Student: What is the target, and how does the starting minibinder sit on it?

The target, ribonuclease P protein component from unclassified Candidatus Peregrinibacteria: MLKKIHRLTTKEVKRVLGRNRQFATAFFLVKFLVNRQKFSRFSILVSAKLDNRATQRNLIRRRAYEAIRRNWDKLNSTTDAILIAKRQIIGISYAEIEKDILNLFDKLEKETGRKSEISNS

The 65-residue starting design: QESFEERLEEFMDVFIEYLMNYPGDMKEIFARLMERFGLSEKELDKMLDKALVEQNPYDIPFGAQ

Structure prediction before any mutation:
Amino acid sequence: MLKKIHRLTTKEVKRVLGRNRQFATAFFLVKFLVNRQKFSRFSILVSAKLDNRATQRNLIRRRAYEAIRRNWDKLNSTTDAILIAKRQIIGISYAEIEKDILNLFDKLEKETGRKSEISNS
Amino acid sequence: QESFEERLEEFMDVFIEYLMNYPGDMKEIFARLMERFGLSEKELDKMLDKALVEQNPYDIPFGAQ
């Protein structure tokens, strides 16, 4: 059975935003925070200003969530992350989104590994 | 004239715009949202809850339900 992606609630979004941690990938601005859960949680935000067609915005969200779900076993951190789609995602294939999601996972691990390794170095 | 869904979509669009323009200033972001939409803090939270659900077409929690 494939793993499912959890979405963030308002409380978790506020907590992530309060810590002011972020990076960017080719297609997302990522705001994140290490959580105390045994699993990561994600929210993917797509503005109507990127595309005024709801079907296209939903397609972007579905593809990004699918890329996360299919590659869950490659994510070795427990983070709450808000993914904000950048304009560059418009017209991009699933394969390019998936490649960017894998890069995003790598960056999350580096950012949380540095944070958790500070006390060990 | 404004449906709740139209207002909710506008709220999320403005929220995203503020997130992109005001990184790391959560208090200012939420204060601006409350002022622009005429919301109390409780109403902001409710609005955000609804907006986040609208942004998640695969709302099946992992290992939960």
């Amino acid at each position: 059975m494939l793993k499912k992606i959890h979405r963030l609630t308002t409380k978790e979004v506020k907590r992530v935003l309060g810590r002011n941690r972020q990076f960017a990938t080719a297609f997302f601005l990522v705001k994140f925070l290490v959580n105390r859960q045994k699993f990561s949680r994600f929210s993917i935000l797509v503005s109507a200003k990127l595309d005024n067609r709801a079907t296209q915005r939903n397609l972007i969200r579905r593809r990004a969530y699918e890329a996360i779900r299919r590659n869950w076993d490659k994510l070795n951190s427990t983070t709450d992350a808000i993914l904000i789609a950048k304009r560059q995602i418009i017209g991009i294939s699933y394969a390019e989104i998936e490649k960017d999601i894998l890069n995003l996972f790598d960056k999350l691990e580096k950012e949380t590994g540095r944070k958790s390794e500070i006390s060990n170095s | 004239q404004e449906s709740f869904e139209e207002r909710l979509e506008e709220f999320m669009d403005v929220f995203i715009e503020y997130l992109m323009n005001y990184p790391g200033d959560m208090k200012e972001i939420f204060a601006r949202l409350m002022e622009r939409f005429g919301l109390s803090e409780k109403e902001l939270d409710k609005m955000l809850d609804k907006a986040l659900v609208e942004q998640n077409p695969y709302d099946i929690p992992f290992g939960a339900q």

Tutor: Every structure and outcome here is computed, with no binding measured. The binder's first helix lies across target Leu17, Leu29, Leu45 and Ile84. Its third helix meets target Thr10, Val13 and Lys14, and its tail reaches Arg7 and Tyr65. Mutations are always in the binder; the partners they touch are the target's.

Student: The first step is p.Phe15Leu with p.Phe30Met. The rings rest on target Leu17 and Lys14, respectively.

Tutor: The pair comes out ahead in the prediction and becomes the working design. Neither replacement keeps a steady contact, but binder Asp13 gains packing on target Lys49, so smaller side chains may let the helices settle differently.

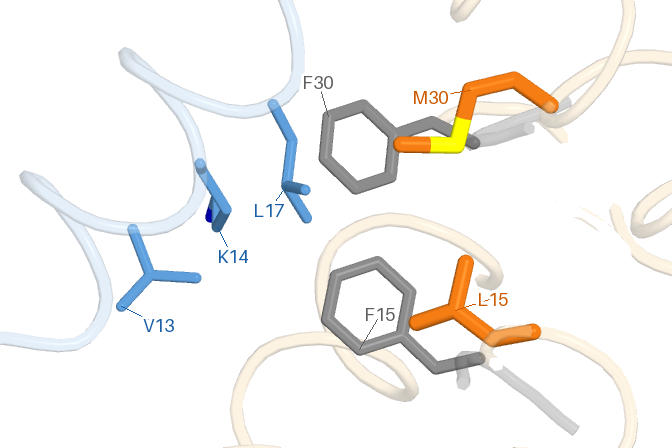
p.Phe15Leu and p.Phe30Met near target Val13, Lys14 and Leu17, with old side chains gray, new ones orange and target residues blue. Here and below, any dashes link polar atoms that lie close in one sampled model; the text goes by what most predictions agree on, which may be fewer bonds.

Student: What about p.Ile16Leu, p.Met20Gln, p.Leu52Phe and p.Pro61Glu? Ile16 touches target Leu45 and Ser47; Met20, Leu29, Ile84 and Lys86; Leu52, Thr10, Val13 and Lys14. Pro61 grazes Met1.

Tutor: That scores far below the working design. The pose shifts, Phe52 reaches target Leu45 and Ile82, and Gln20 loses its partners. Polar glutamine probably suits that greasy patch poorly.

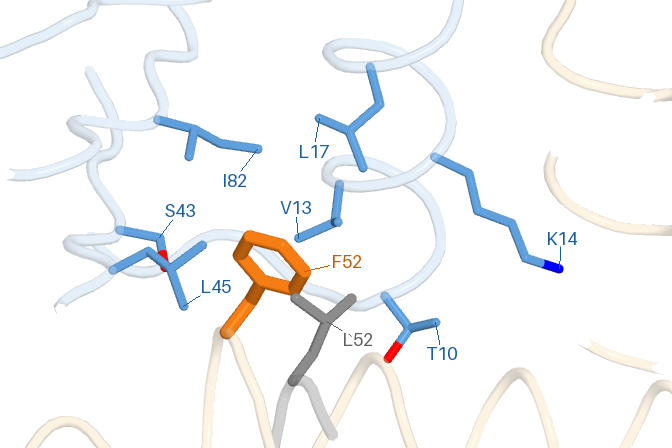
p.Leu52Phe among target Val13, Leu17, Leu45 and Ile82.

Student: Take p.Glu17Ile, p.Pro23Phe, p.Gly24Ser and p.Gln55Trp. Glu17 pairs with target Lys49, positions 23 and 24 lie by Gln22, and Gln55 hydrogen-bonds to Val46 and Arg61.

Tutor: It comes out behind in the prediction. The pose moves and the Lys49 salt bridge goes. Trp55 keeps backbone bonds but lacks glutamine's side-chain bonding, which may contribute.

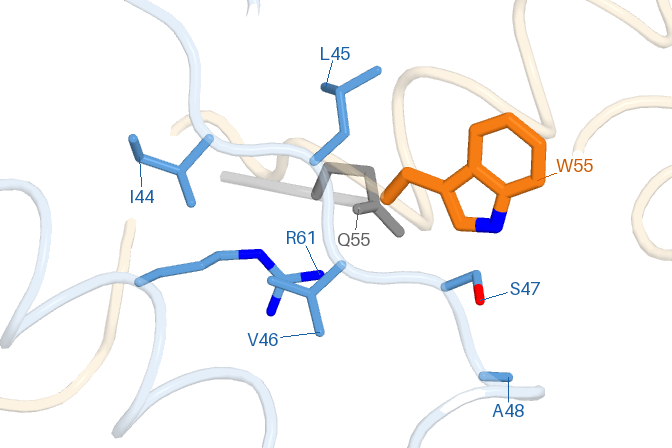
p.Gln55Trp beside target Leu45, Val46 and Arg61.

Student: And p.Ile16Asn, p.Gly24Thr, p.Val53Thr and p.Pro61Ile? Only Ile16 packs firmly, against target Leu45 and Ser47.

Tutor: This falls far behind, with no reliable placement of the binder. Putting a polar amide against target Leu45 is a plausible cause.

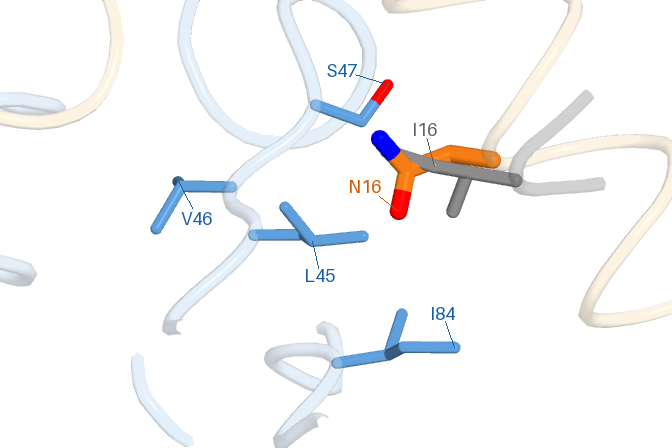
p.Ile16Asn near target Leu45, Ser47 and Ile84.

Student: Next come p.Leu15Phe, p.Pro57Ala and p.Ile60Glu. Pro57 nestles against target Asn58, Arg61, Arg62 and Tyr65; the others contribute little contact.

Tutor: The variant scores below the working design. Phe15 regains target Leu17, but Ala57 holds nothing steadily. Proline's rigid ring may help seat the tail.

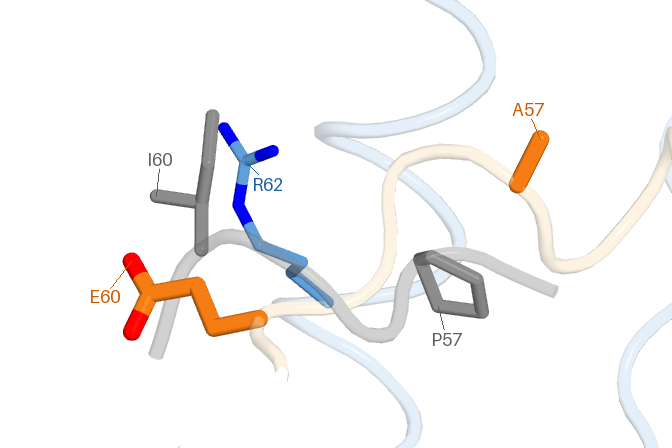
p.Pro57Ala and p.Ile60Glu near target Arg62, with the old binder laid onto the new pose.

Student: How do p.Met12Phe, p.Asp13Glu and p.Met20Arg fare? Met12 touches target Leu45, Asp13 hydrogen-bonds to Ser47 and Ala48, and Met20 covers Leu29, Ile84 and Lys86.

Tutor: They come out far behind in the prediction. Phe12 still meets target Leu45, Glu13 loses the Ser47 bond, and Arg20 trades its packing for a bond to Ala85's backbone. Charge at that nonpolar spot is probably costly.

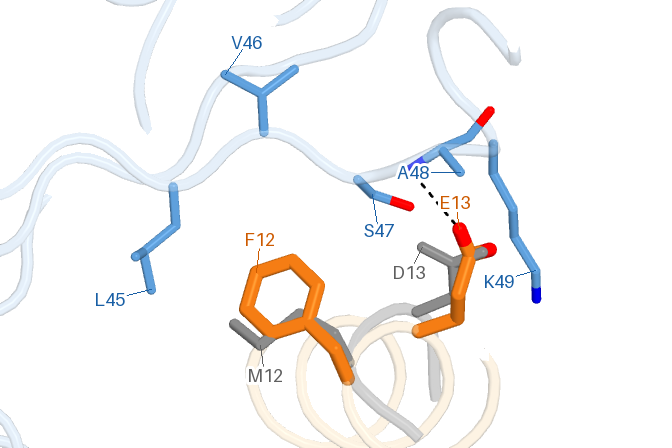
p.Asp13Glu and p.Met12Phe along target Leu45 to Lys49.

Student: Consider p.Pro23Asp, p.Met26Tyr and p.Ile60Val. Pro23 touches target Gln22, Met26 lies on Leu17 and Gly18, and Ile60 skims Met1 and Arg62.

Tutor: The prediction is about level, so the working design stays. Tyr26 covers the same partners, while Asp23 and Val60 hold none. These edges seem tolerant.

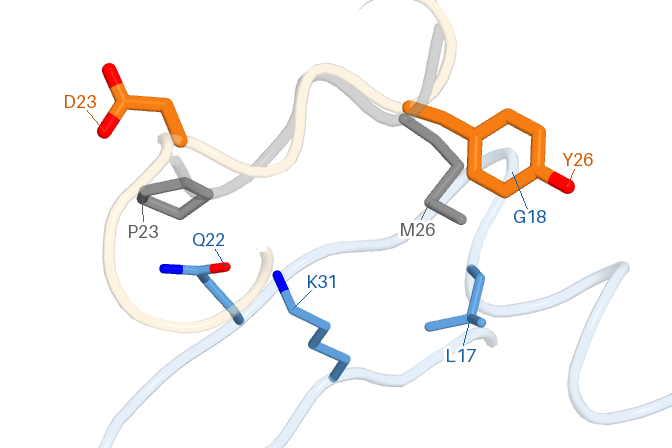
p.Met26Tyr and p.Pro23Asp near target Leu17, Gly18 and Gln22.

Student: Then p.Met20Phe, p.Leu52Ile, p.Asn56Leu and p.Pro61Glu. Met20 sits on the target's Leu29 patch and Leu52 on Thr10, Val13 and Lys14; the others are largely free.

Tutor: This scores above the working design, and all four carry forward. Phe20 and Ile52 keep the same partners, Leu56 adds target Thr9, and Glu61 stays free. Fuller nonpolar packing may explain it, though no single mutation can take credit.

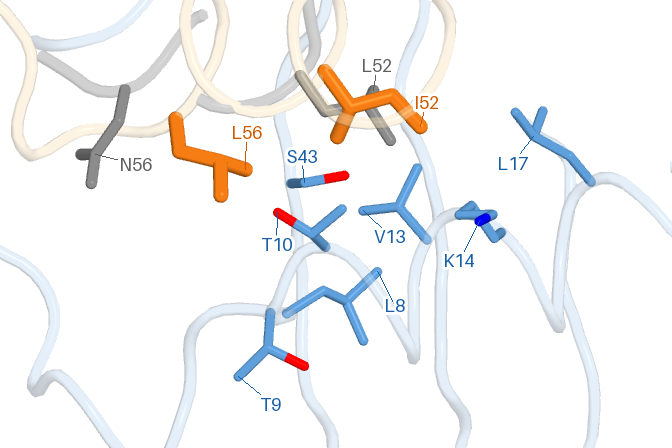
p.Leu52Ile and p.Asn56Leu by target Thr9, Thr10, Val13 and Lys14.

Student: What of p.Asp13Gln, p.Phe20Leu, p.Glu54Gln and p.Leu56Val? Asp13 bonds to target Ser47 and Ala48, Phe20 covers Leu29, Ile84 and Lys86, Leu56 touches Thr9, and Glu54 is free.

Tutor: It scores about even and is not kept. Gln13 bonds to target Lys49's backbone instead, Leu20 retains only Leu29, and binder Tyr58 gains target Asn58. Gains may offset losses.

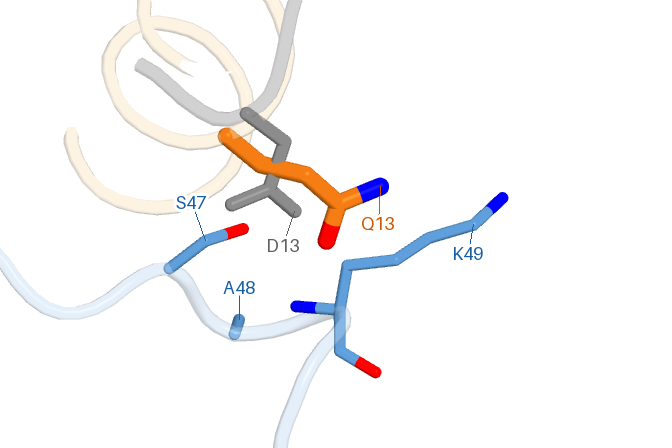
p.Asp13Gln beside target Ser47, Ala48 and Lys49.

Student: Now p.Ile16Ala, p.Glu54Gly and p.Glu61Gln. Ile16 packs against target Ser47 and Ile84; neither glutamate has a steady partner.

Tutor: The prediction puts this far behind. Ala16 hardly reaches the target and the pose shifts. With leucine and asparagine also in losing variants, isoleucine's particular shape seems to matter.

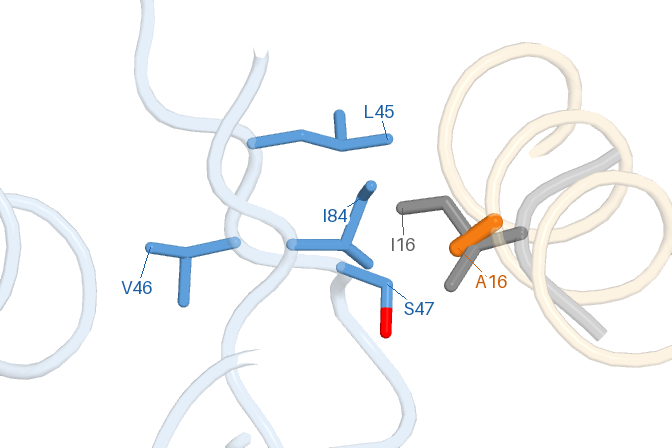
p.Ile16Ala facing target Leu45, Ser47 and Ile84.

Student: How about p.Asp45Asn, p.Val53Gly and p.Phe62Tyr? Asp45 forms a salt bridge with target Lys14, Val53 touches Thr10, and Phe62 is free.

Tutor: The trio comes out ahead in the prediction and joins the working design. Asn45 and Gly53 only brush their partners, and Tyr62 has none. Binder Asp49 pairs with target Lys14 here, but the contacts don't explain the gain.

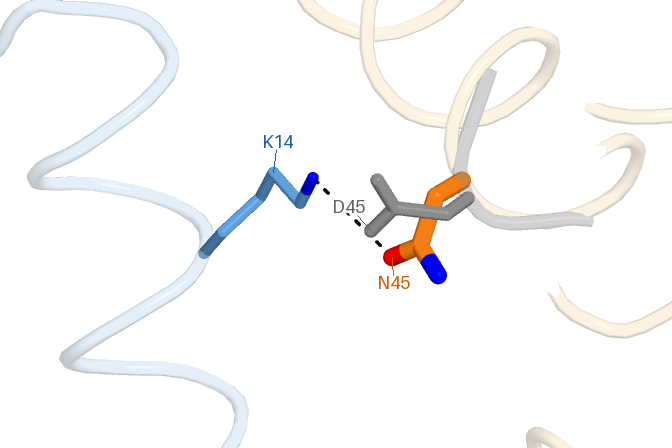
p.Asp45Asn near target Lys14.

Student: Suppose p.Asp25Asn, p.Asn45Glu and p.Asp49Thr. Asp25 is free, Asn45 grazes target Lys14, and Asp49 makes the salt bridge to it.

Tutor: That scores far below the working design. Glu45 takes over the bridge and Thr49 hydrogen-bonds to the same lysine, while binder Pro57 loses target Arg7. Where the negative charge sits may matter.

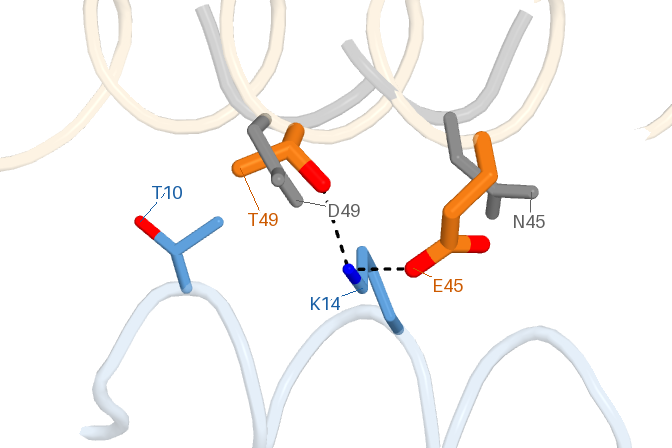
p.Asp49Thr and p.Asn45Glu near target Thr10 and Lys14.

Student: And p.Phe20Ile, p.Leu48Val, p.Gln55Leu and p.Leu56Gln? Phe20 covers the target's Leu29 patch, Leu48 grazes Lys14, Gln55 bonds to Val46 and Arg61, and Leu56 touches Thr9 and Thr10.

Tutor: Together they come out far behind. Ile20 keeps only target Leu29, Gln56 moves to Leu45, and Leu55 retains backbone bonds alone. Losing the side-chain amide at 55 probably contributes.

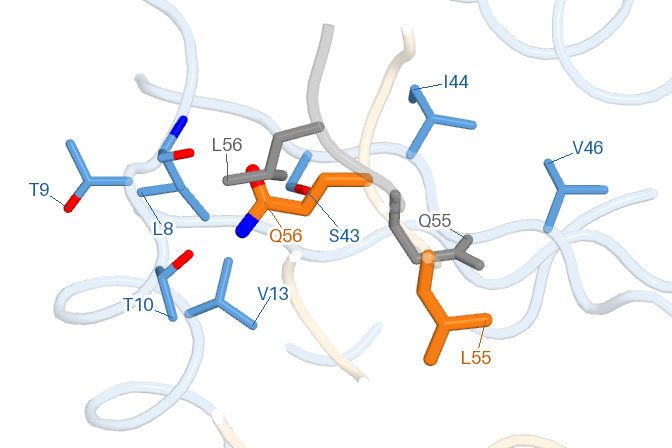
p.Leu56Gln and p.Gln55Leu near target Thr9, Thr10 and Val46.

Student: Take p.Met12Phe, p.Asp13Tyr, p.Leu19Gln and p.Pro57Phe. Met12 touches target Leu45; Asp13, Ser47 to Lys49; Leu19, Leu17, Lys31 and Ile84; Pro57, Met1, Arg7 and Tyr65.

Tutor: The variant scores far below the working design, in a shifted pose. Gln19 gains hydrogen bonds but loses target Ile84, Tyr13 keeps only Lys49, and Phe57 detaches. The new bonds apparently cannot replace the lost fit.

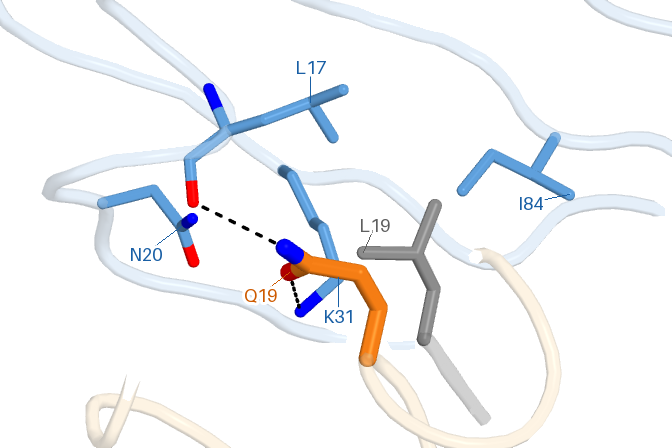
p.Leu19Gln among target Leu17, Lys31 and Ile84.

Student: What about p.Lys46Arg, p.Asp49Thr and p.Asp59Pro? Lys46 is free, while the aspartates pair with target Lys14 and Arg7, respectively.

Tutor: They come out behind in the prediction. Thr49 hydrogen-bonds to target Lys14 and Pro59 packs on Arg7 and Tyr65, but both salt bridges go. This basic surface probably prefers the acids.

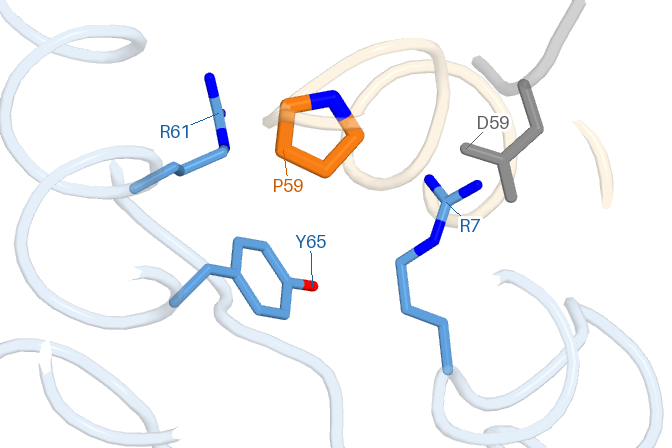
p.Asp59Pro near target Arg7, Arg61 and Tyr65, with the old binder laid onto the new pose.

Student: Consider p.Asp13Tyr, p.Leu19Phe, p.Leu56Met and p.Asp59Leu. Asp13 bonds to target Ser47 and Ala48, Leu19 meets Leu17, Lys31 and Ile84, Leu56 touches Thr9 and Thr10, and Asp59 pairs with Arg7.

Tutor: This scores far below, and the binder finds no dependable pose. Added bulk and lost charge could both contribute, but there are no contacts to judge by.

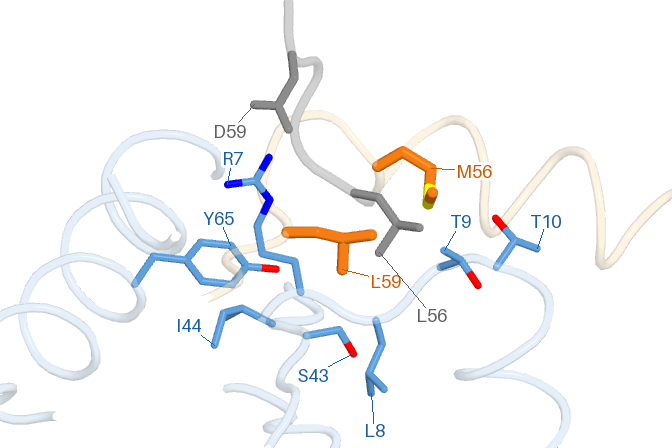
p.Asp59Leu and p.Leu56Met near target Arg7, Thr9 and Thr10, with the variant laid onto the earlier design's pose.

Student: Then p.Gly53Asn with p.Gln55Val. Gly53 skims target Thr10; Gln55 packs against Leu45 and bonds to Val46 and Arg61.

Tutor: The pair lands far behind in the prediction. Asn53 still only skims, while Val55 loses every hydrogen bond. As with tryptophan and leucine, the missing amide is a likely cause.

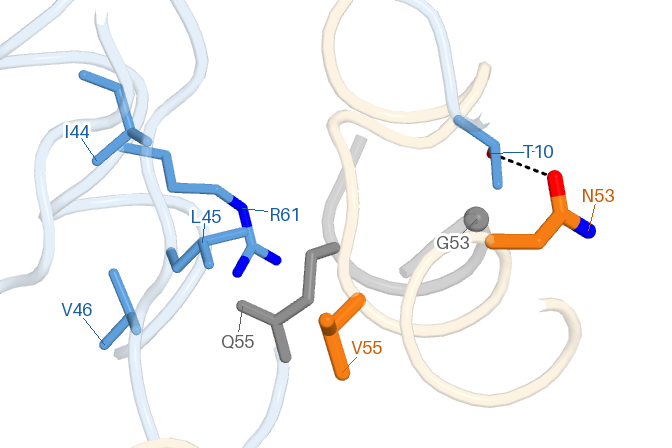
p.Gln55Val and p.Gly53Asn near target Thr10, Val46 and Arg61.

Student: And p.Leu19Phe, p.Phe20Met, p.Gly24Ala and p.Ile52Ala? Leu19 and Phe20 flank target Ile84, Gly24 grazes Gln22 and Lys31, and Ile52 rests on Thr10 and Val13.

Tutor: That scores far below the working design, without a trustworthy pose. Methionine served at 20 earlier, so crowding at 19 or lost packing at 52 seems likelier.

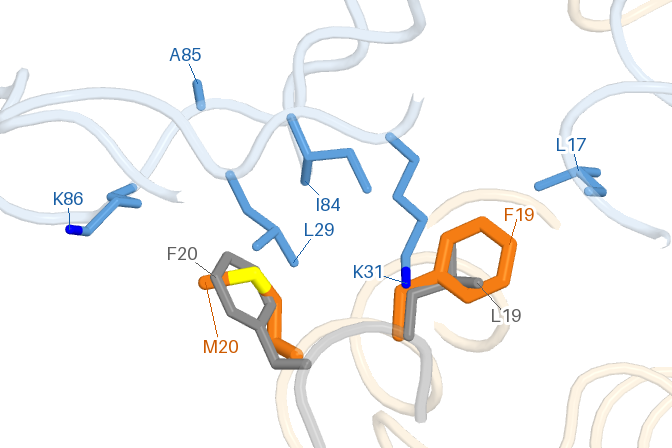
p.Leu19Phe and p.Phe20Met near target Leu17, Leu29, Lys31 and Ile84.

Student: Which design is best overall?

Tutor: The one combining p.Phe15Leu, p.Met20Phe, p.Phe30Met, p.Asp45Asn, p.Leu52Ile, p.Val53Gly, p.Asn56Leu, p.Pro61Glu and p.Phe62Tyr. It comes out far ahead of the start, with a confidently predicted interface.

Its sequence: QESFEERLEEFMDVLIEYLFNYPGDMKEIMARLMERFGLSEKELNKMLDKAIGEQLPYDIEYGAQ

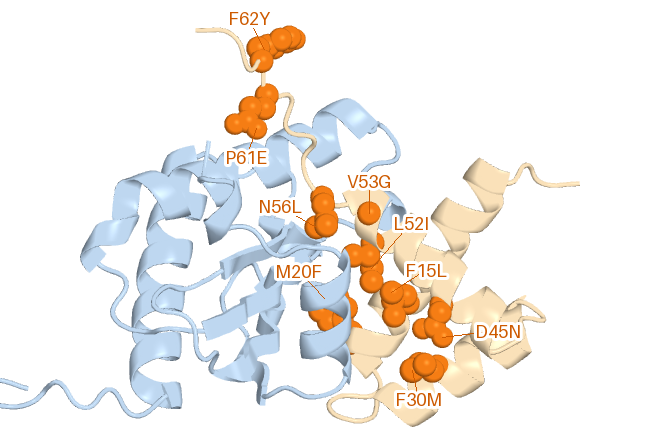
The final complex, target pale blue and binder pale orange, with side chains that differ from the start as orange spheres.

Student: So what does this target want from a binder?

Tutor: The predictions favor a nonpolar face on the first helix: Met12, Ile16, Leu19 and Phe20 along target Leu45, Ser47, Leu17, Ile84 and Leu29. Aliphatic Ile52 and Leu56 cover target Thr9, Thr10 and Val13, and Pro57 seats the tail by Tyr65.

Around that packing, they favor the binder's Gln55 amide bonding to target Val46 and Arg61, with Asp13 or possibly glutamine beside target Ser47 to Lys49. Binder Glu9, Asp49 and Asp59 supply acids for target Arg57, Lys14 and Arg7.

They disfavor replacing binder Ile16, Leu19, Gln55 or Pro57, polar residues at 20, rings at 12, 13 or 52, and removing the acids at 49 and 59. Since mutations always come in groups, each preference remains an inference.